Interviewer: The target is a DUF2185 domain-containing protein from Pseudomonadota: MEKWTFPDPPNVAVFLDRGIVTRGDWIAYVSHDDDDGAWQFHTSETGPVDEGDAMIVSLQSVLRRDESLLALADLPEGWHAWRTSKSSPWQRAKSRPASSNDNE

The starting design is a 91-residue minibinder: NGGISPIDIWQLLVIINWLDDYLDRGEQGSAVFRSAVNLAAILLKRYESQGNGAIIKVLELLEEYQRYGSVDVEELKSALKTLFRALKALQ

Folding the sequences together gives this model.
Amino acid sequence: MEKWTFPDPPNVAVFLDRGIVTRGDWIAYVSHDDDDGAWQFHTSETGPVDEGDAMIVSLQSVLRRDESLLALADLPEGWHAWRTSKSSPWQRAKSRPASSNDNE
Amino acid sequence: NGGISPIDIWQLLVIINWLDDYLDRGEQGSAVFRSAVNLAAILLKRYESQGNGAIIKVLELLEEYQRYGSVDVEELKSALKTLFRALKALQ
């Protein structure tokens, strides 16, 4: 019965590390990118090395897996969030631009 | 990297694989497919001025899909394959 609190529609396409689905890995890092408005959900491991390490899913499906993400509904574009364990609170900060000085 | 940011290359490669899979299943009418097309178009538009034929061709087909809700599936799959190879070569 939860109200949808994200600014994005539930069916927006987002990036998800495949290990979250295939191994049940917990989500440790979230990015809300300023370059394209994309959301990314990653494990605690170093970022993906190729296209086979990630998948596209709906934002709604990610929230069904981990309701702690509701705390990030107000994460602005250009920000990212992380936590050191599944039970730790989310920390957040403004990200660096993906490409500095490309667009003035 | 060809003047394309590494994160954009990776994002495009992920999206292309996923779009190809949905096209194979005949599921290009889904709302999430439409959302993924929109994201790919945003990314590709950044590099349209470079004059890369593979980028331009895919972007034209995605914009056709955005305007009309349909696209020649075999033509799009072929264009996506060409773009995938070009992007993979830049990694």

How does it sit?

Designer: All structures and outcomes here are computed, not measured. The binder's first helix lies across target Phe15 and Ala54 to Ile56. Its second runs from target Asn11 to the acidic Asp35 and Asp36, and its fourth reaches target Glu51. Each mutant is compared with the reference, the best design so far.

Interviewer: Binder Gln11 touches target Phe15 and hydrogen-bonds to Asp33, while binder Ala31 meets target Asn11. Is Gln11→Thr with Ala31→Gln a predicted improvement?

Designer: No, a large step backward, with no reliable pose. Threonine may be too short to reach target Asp33, but either edit could be responsible.

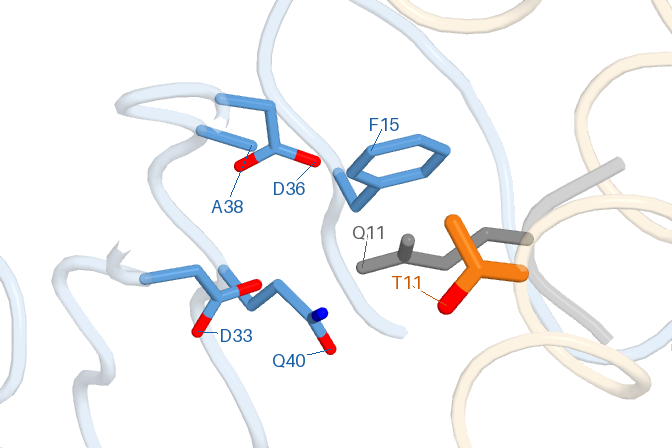
Gln11→Thr, with the old side chain gray, the new one orange, and target residues including Phe15 and Asp33 blue. These views use one predicted model apiece and draw its polar contacts as dashes; the text counts only contacts that most of the models share.

Interviewer: Ile7, in the binder's first helix, rests against target Ala98. How is predicted binding affected by Ile7→Glu?

Designer: Very negatively, and the binder's placement becomes uncertain. Glutamate probably replaces a nonpolar contact with repulsion from nearby target aspartates.

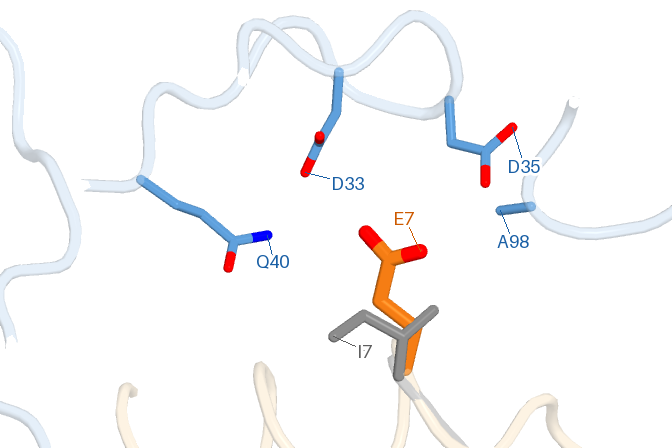
Ile7→Glu overlaid on the reference pose, near target Asp33, Asp35 and Ala98.

Interviewer: Binder Val14 nestles among target Phe15, Glu51, Ala54, Met55 and Ile56, while the binder's terminal Gln91 grazes Glu51. Does Val14→Lys with Gln91→Tyr compromise modelled recognition?

Designer: Yes, severely, and no dependable pose emerges. Burying a long, charged side chain in valine's largely nonpolar site is the likelier cause, though the edits are not separated.

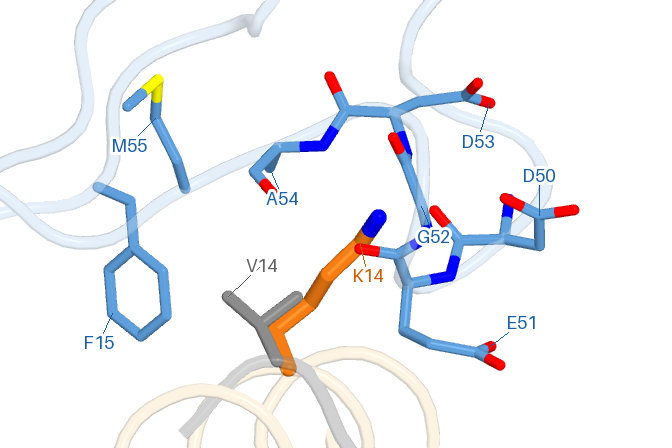
Val14→Lys overlaid on the reference pose, among target Phe15, Glu51, Ala54 and Met55.

Interviewer: Leu43, in the binder's second helix, only brushes target Asp36. Would Leu43→Ile make predicted binding worse or better?

Designer: Better, so this mutant becomes the reference. Isoleucine touches Asp36 just as lightly, and the contacts don't explain the gain.

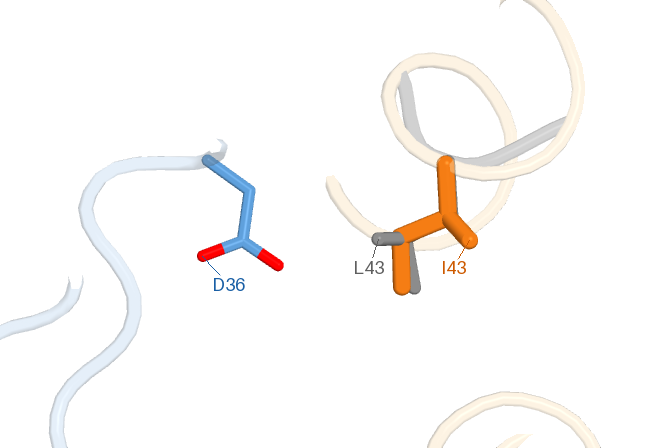
Leu43→Ile beside target Asp36.

Interviewer: Binder Trp10 lies against target Phe15, Pro48, Asp50 and Ala54, hydrogen-bonding to Asp50's backbone. Binder Gln11 meets target Phe15 and Asp33. Is Trp10→Asn with Gln11→Ser predicted to improve on the reference?

Designer: No, it is a major setback, without a credible pose. Both side chains shrink, probably giving up packing and hydrogen bonds together.

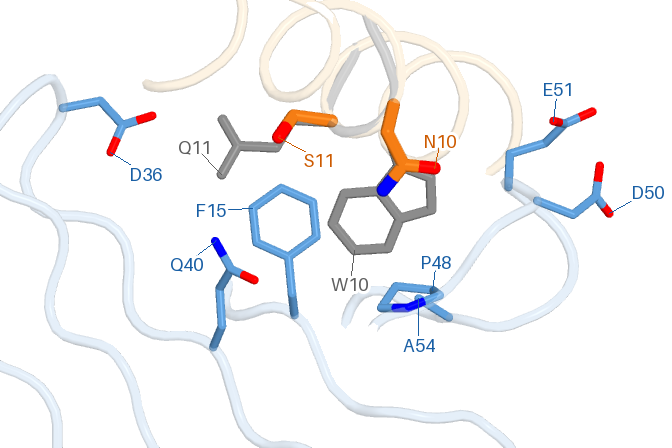
Trp10→Asn and Gln11→Ser overlaid on the reference pose, near target Phe15, Pro48, Asp50 and Ala54.

Interviewer: Leu13, in the binder's first helix, leans on target Glu51. What does Leu13→Tyr do to expected binding?

Designer: It harms it greatly, leaving no trustworthy placement. The larger, rigid ring may not fit beside Glu51.

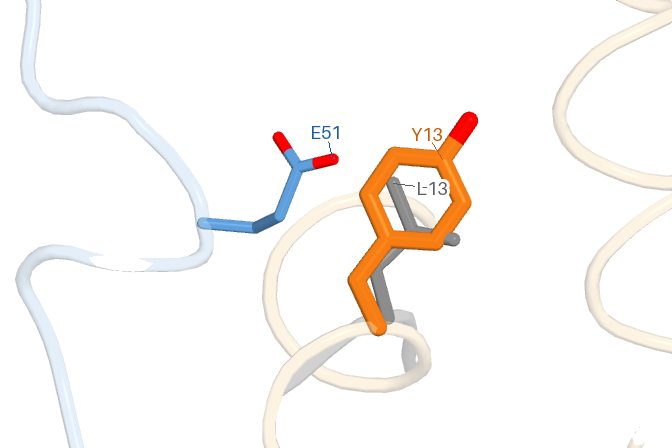
Leu13→Tyr beside target Glu51.

Interviewer: Ser5, in the binder's opening loop, has no consistent target contact. Does Ser5→Lys compromise predicted recognition?

Designer: No, recognition improves, and the edit is kept. Lys5 touches target Ser99, and its positive charge plausibly suits the acidic surface around target Asp35.

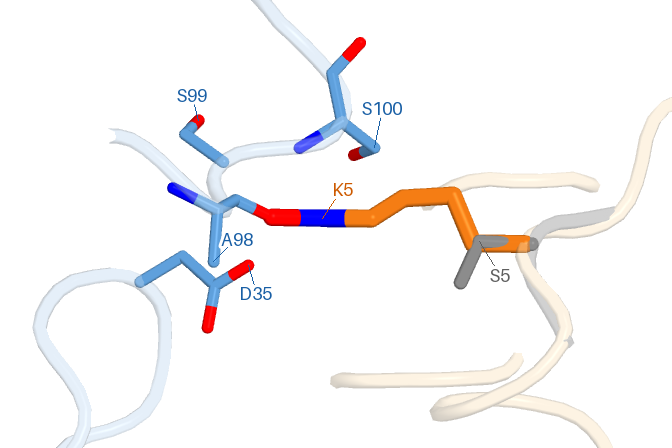
Ser5→Lys near target Asp35, Ala98, Ser99 and Ser100.

Interviewer: Binder Trp18 contacts target Ile56 and hydrogen-bonds to its backbone. Binder Arg46 lies against target Asp35 and Asp36, forming a salt bridge with the latter. Would Trp18→Phe with Arg46→Met make modelled binding worse or better?

Designer: Better, and both join the reference. Phe18 still meets Ile56, and Met46 both aspartates, without the hydrogen bond or salt bridge. Exposed polar bonds compete with water, so these may have contributed little. Neither edit can be credited alone.

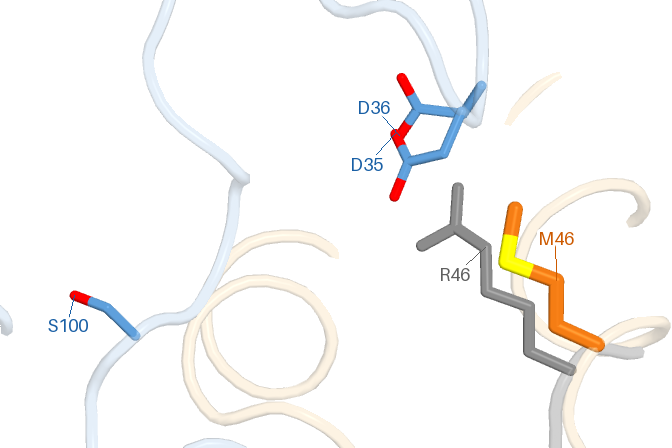
Arg46→Met near target Asp35, Asp36 and Ser100.

Interviewer: Binder Trp10 now covers target Phe15 and Ala54, still bonding to Asp50's backbone. Is Trp10→Ser alone a predicted improvement?

Designer: No, it falls far behind, with no convincing pose. Serine presumably can neither cover that surface nor reach that backbone, so losing the indole is costly even with binder Gln11 intact.

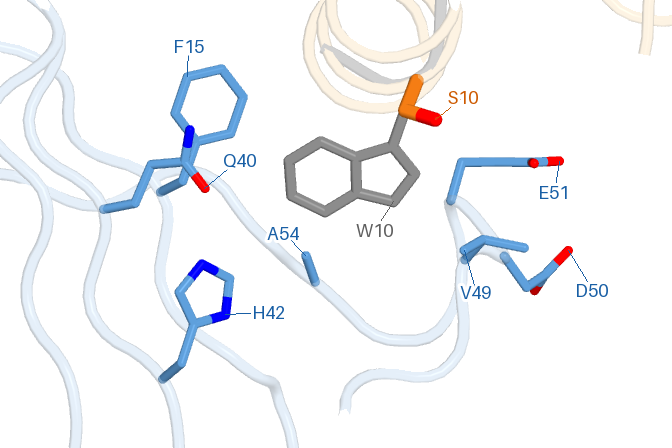
Trp10→Ser overlaid on the reference pose, near target Phe15, Asp50 and Ala54.

Interviewer: Binder Val14 occupies the site between target Phe15 and Ala54 to Ile56, and binder Gln91 skims target Glu51. How does Val14→Leu with Gln91→Ile affect computed binding?

Designer: Very negatively, and the pose is unresolved. Leucine is nonpolar but larger than valine, suggesting a site with little spare room. However, both Val14 mutants also change position 91, so that remains an inference.

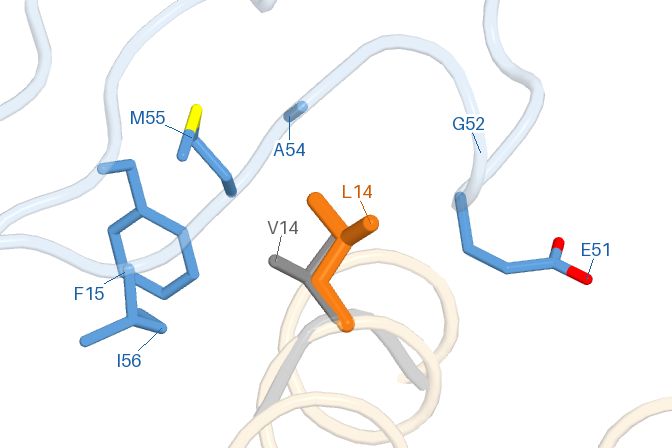
Val14→Leu overlaid on the reference pose, among target Phe15, Ala54, Met55 and Ile56.

Interviewer: Pro6 begins the binder's first helix and makes no lasting target contact. Does Pro6→Gln compromise predicted recognition?

Designer: Yes, badly. Glutamine makes no stable contact either, yet the binder sits differently. Proline may help define where the helix starts, positioning the interface indirectly.

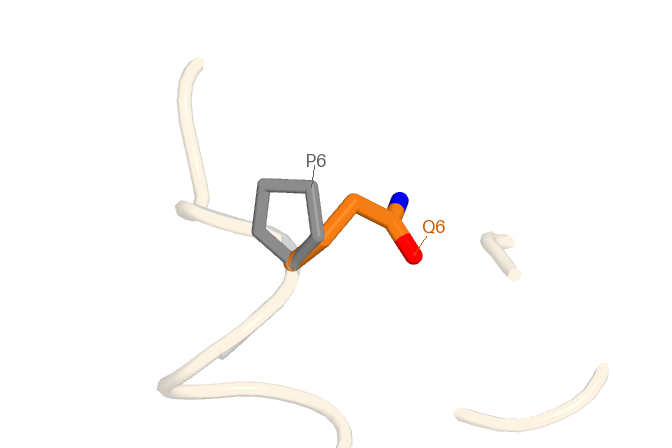
Pro6→Gln, with the old binder overlaid on the new pose and no target residue close enough to draw.

Interviewer: Binder Leu13 touches target Glu51. Ser35, in the binder's second helix, sits against target Val12 and Ala13, hydrogen-bonding to Ala13's backbone. Would Leu13→Lys with Ser35→Ile be expected to bind worse or better?

Designer: Far worse, with no secure placement. Isoleucine removes the hydroxyl and adds bulk near the target backbone, which could outweigh any attraction between lysine and Glu51. Losing leucine may also hurt.

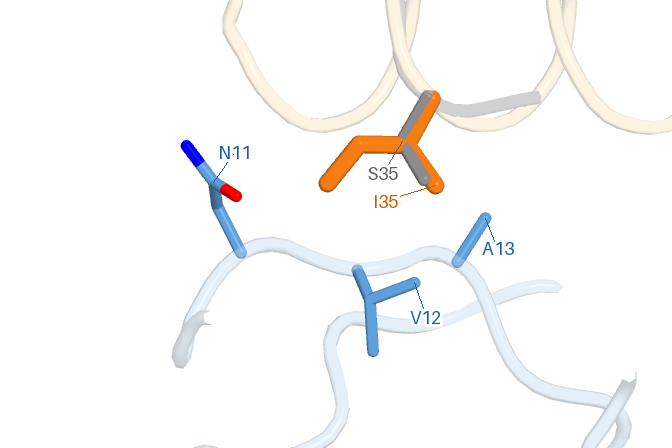
Ser35→Ile overlaid on the reference pose, beside target Asn11, Val12 and Ala13.

Interviewer: Ala31, in the binder's second helix, touches target Asn11. Is Ala31→Glu predicted to beat the reference?

Designer: No, they are roughly equal, so alanine stays. Glutamate keeps the Asn11 contact, suggesting there is room here. That makes Gln11→Thr the likelier culprit in its earlier pairing with Ala31→Gln.

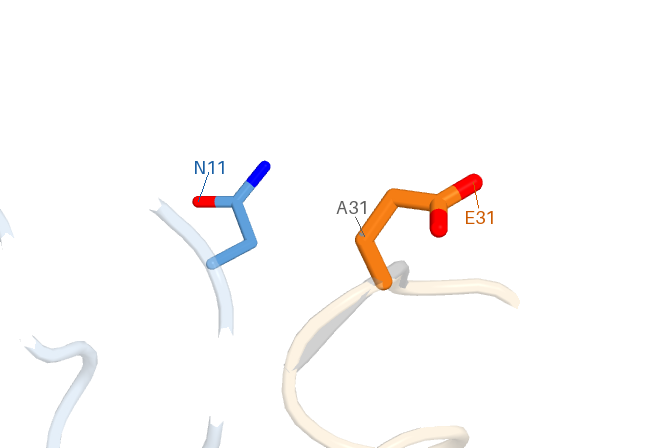
Ala31→Glu beside target Asn11.

Interviewer: Next door, binder Val32 contacts target Ala13 and Ser58. How is modelled binding affected by Val32→Ile?

Designer: It isn't, really, and valine is retained. Isoleucine keeps those contacts and also reaches target Ile56 and Val57, so extra contact need not bring a gain.

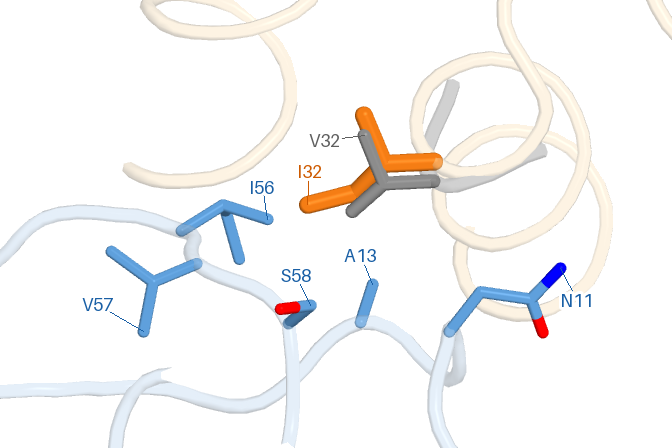
Val32→Ile among target Ala13, Ile56, Val57 and Ser58.

Interviewer: Binder Phe18 rests on target Ile56. Does Phe18→Val compromise predicted recognition?

Designer: Yes, it does. Valine still touches Ile56, but binder Trp10 loses its hydrogen bond to target Asp50 while gaining contact with Glu51. Binder Val32 and Lys88 lose their packing against target Ala13 and Glu51, respectively. The smaller side chain may let the interface shift.

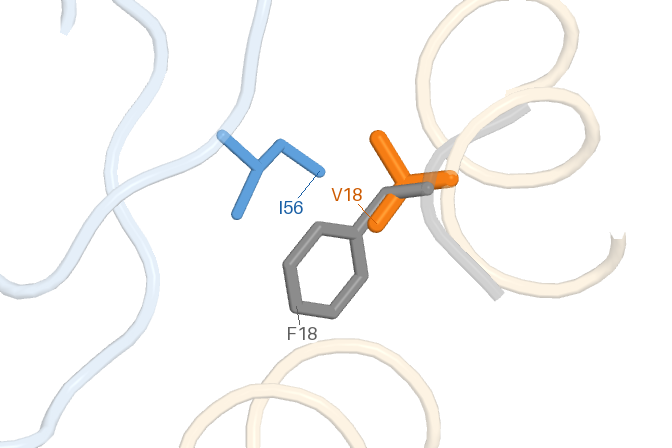
Phe18→Val beside target Ile56.

Interviewer: Binder Ile15 touches target Phe15 and Ile56, sharing the latter with binder Phe18. Would Ile15→Phe with Phe18→Val make computed binding worse or better?

Designer: Much worse, with no reliable pose. Phe18→Val alone costs less, so the ring at binder position 15 probably adds crowding instead of replacing the lost bulk.

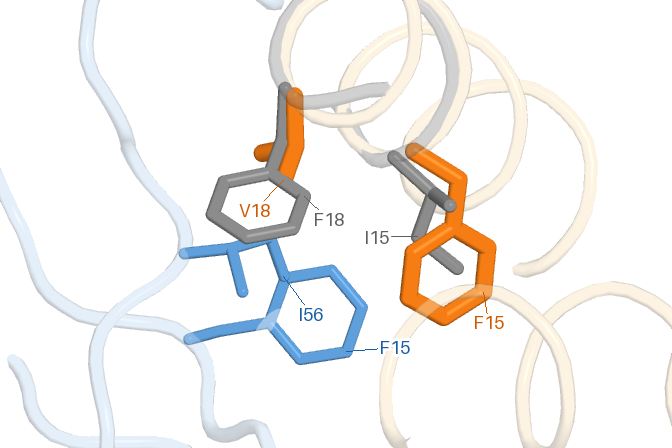
Ile15→Phe and Phe18→Val overlaid on the reference pose, beside target Phe15 and Ile56.

Interviewer: Which design ranks best overall?

Designer: The one carrying Ser5→Lys, Trp18→Phe, Leu43→Ile and Arg46→Met. It is predicted to be far better than the start, with a confidently modelled interface in which binder Lys5 forms a salt bridge with target Asp35.

Its sequence is: NGGIKPIDIWQLLVIINFLDDYLDRGEQGSAVFRSAVNLAAIILKMYESQGNGAIIKVLELLEEYQRYGSVDVEELKSALKTLFRALKALQ

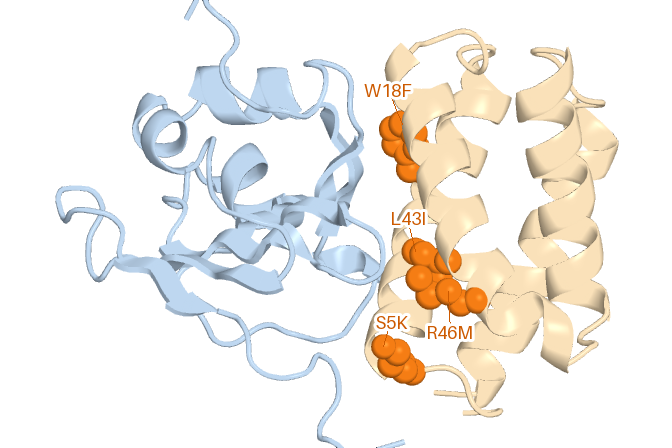
The whole final complex, with the target pale blue, the binder pale orange, and side chains that differ from the start as orange spheres.

Interviewer: What does this target want from a binder?

Designer: The predictions favor a closely fitted, mostly nonpolar first helix over target Phe15 and Ala54 to Ile56. On the binder, that means tryptophan at 10 for packing and a backbone hydrogen bond, leucine at 13, and phenylalanine over valine at 18. Paired edits suggest keeping compact Val14 and Ile15, along with Gln11 and Ser35 for their hydrogen bonds to target Asp33 and Ala13.

Near the target's acidic loop, they favor binder lysine at 5 and isoleucine at 43, and accept methionine at 46 alongside Phe18. Binder positions 31 and 32 allow some latitude. They disfavor glutamate at 7, replacing Pro6 with glutamine, shrinking Trp10, and probably any added bulk at 13, 14, 15 or 35.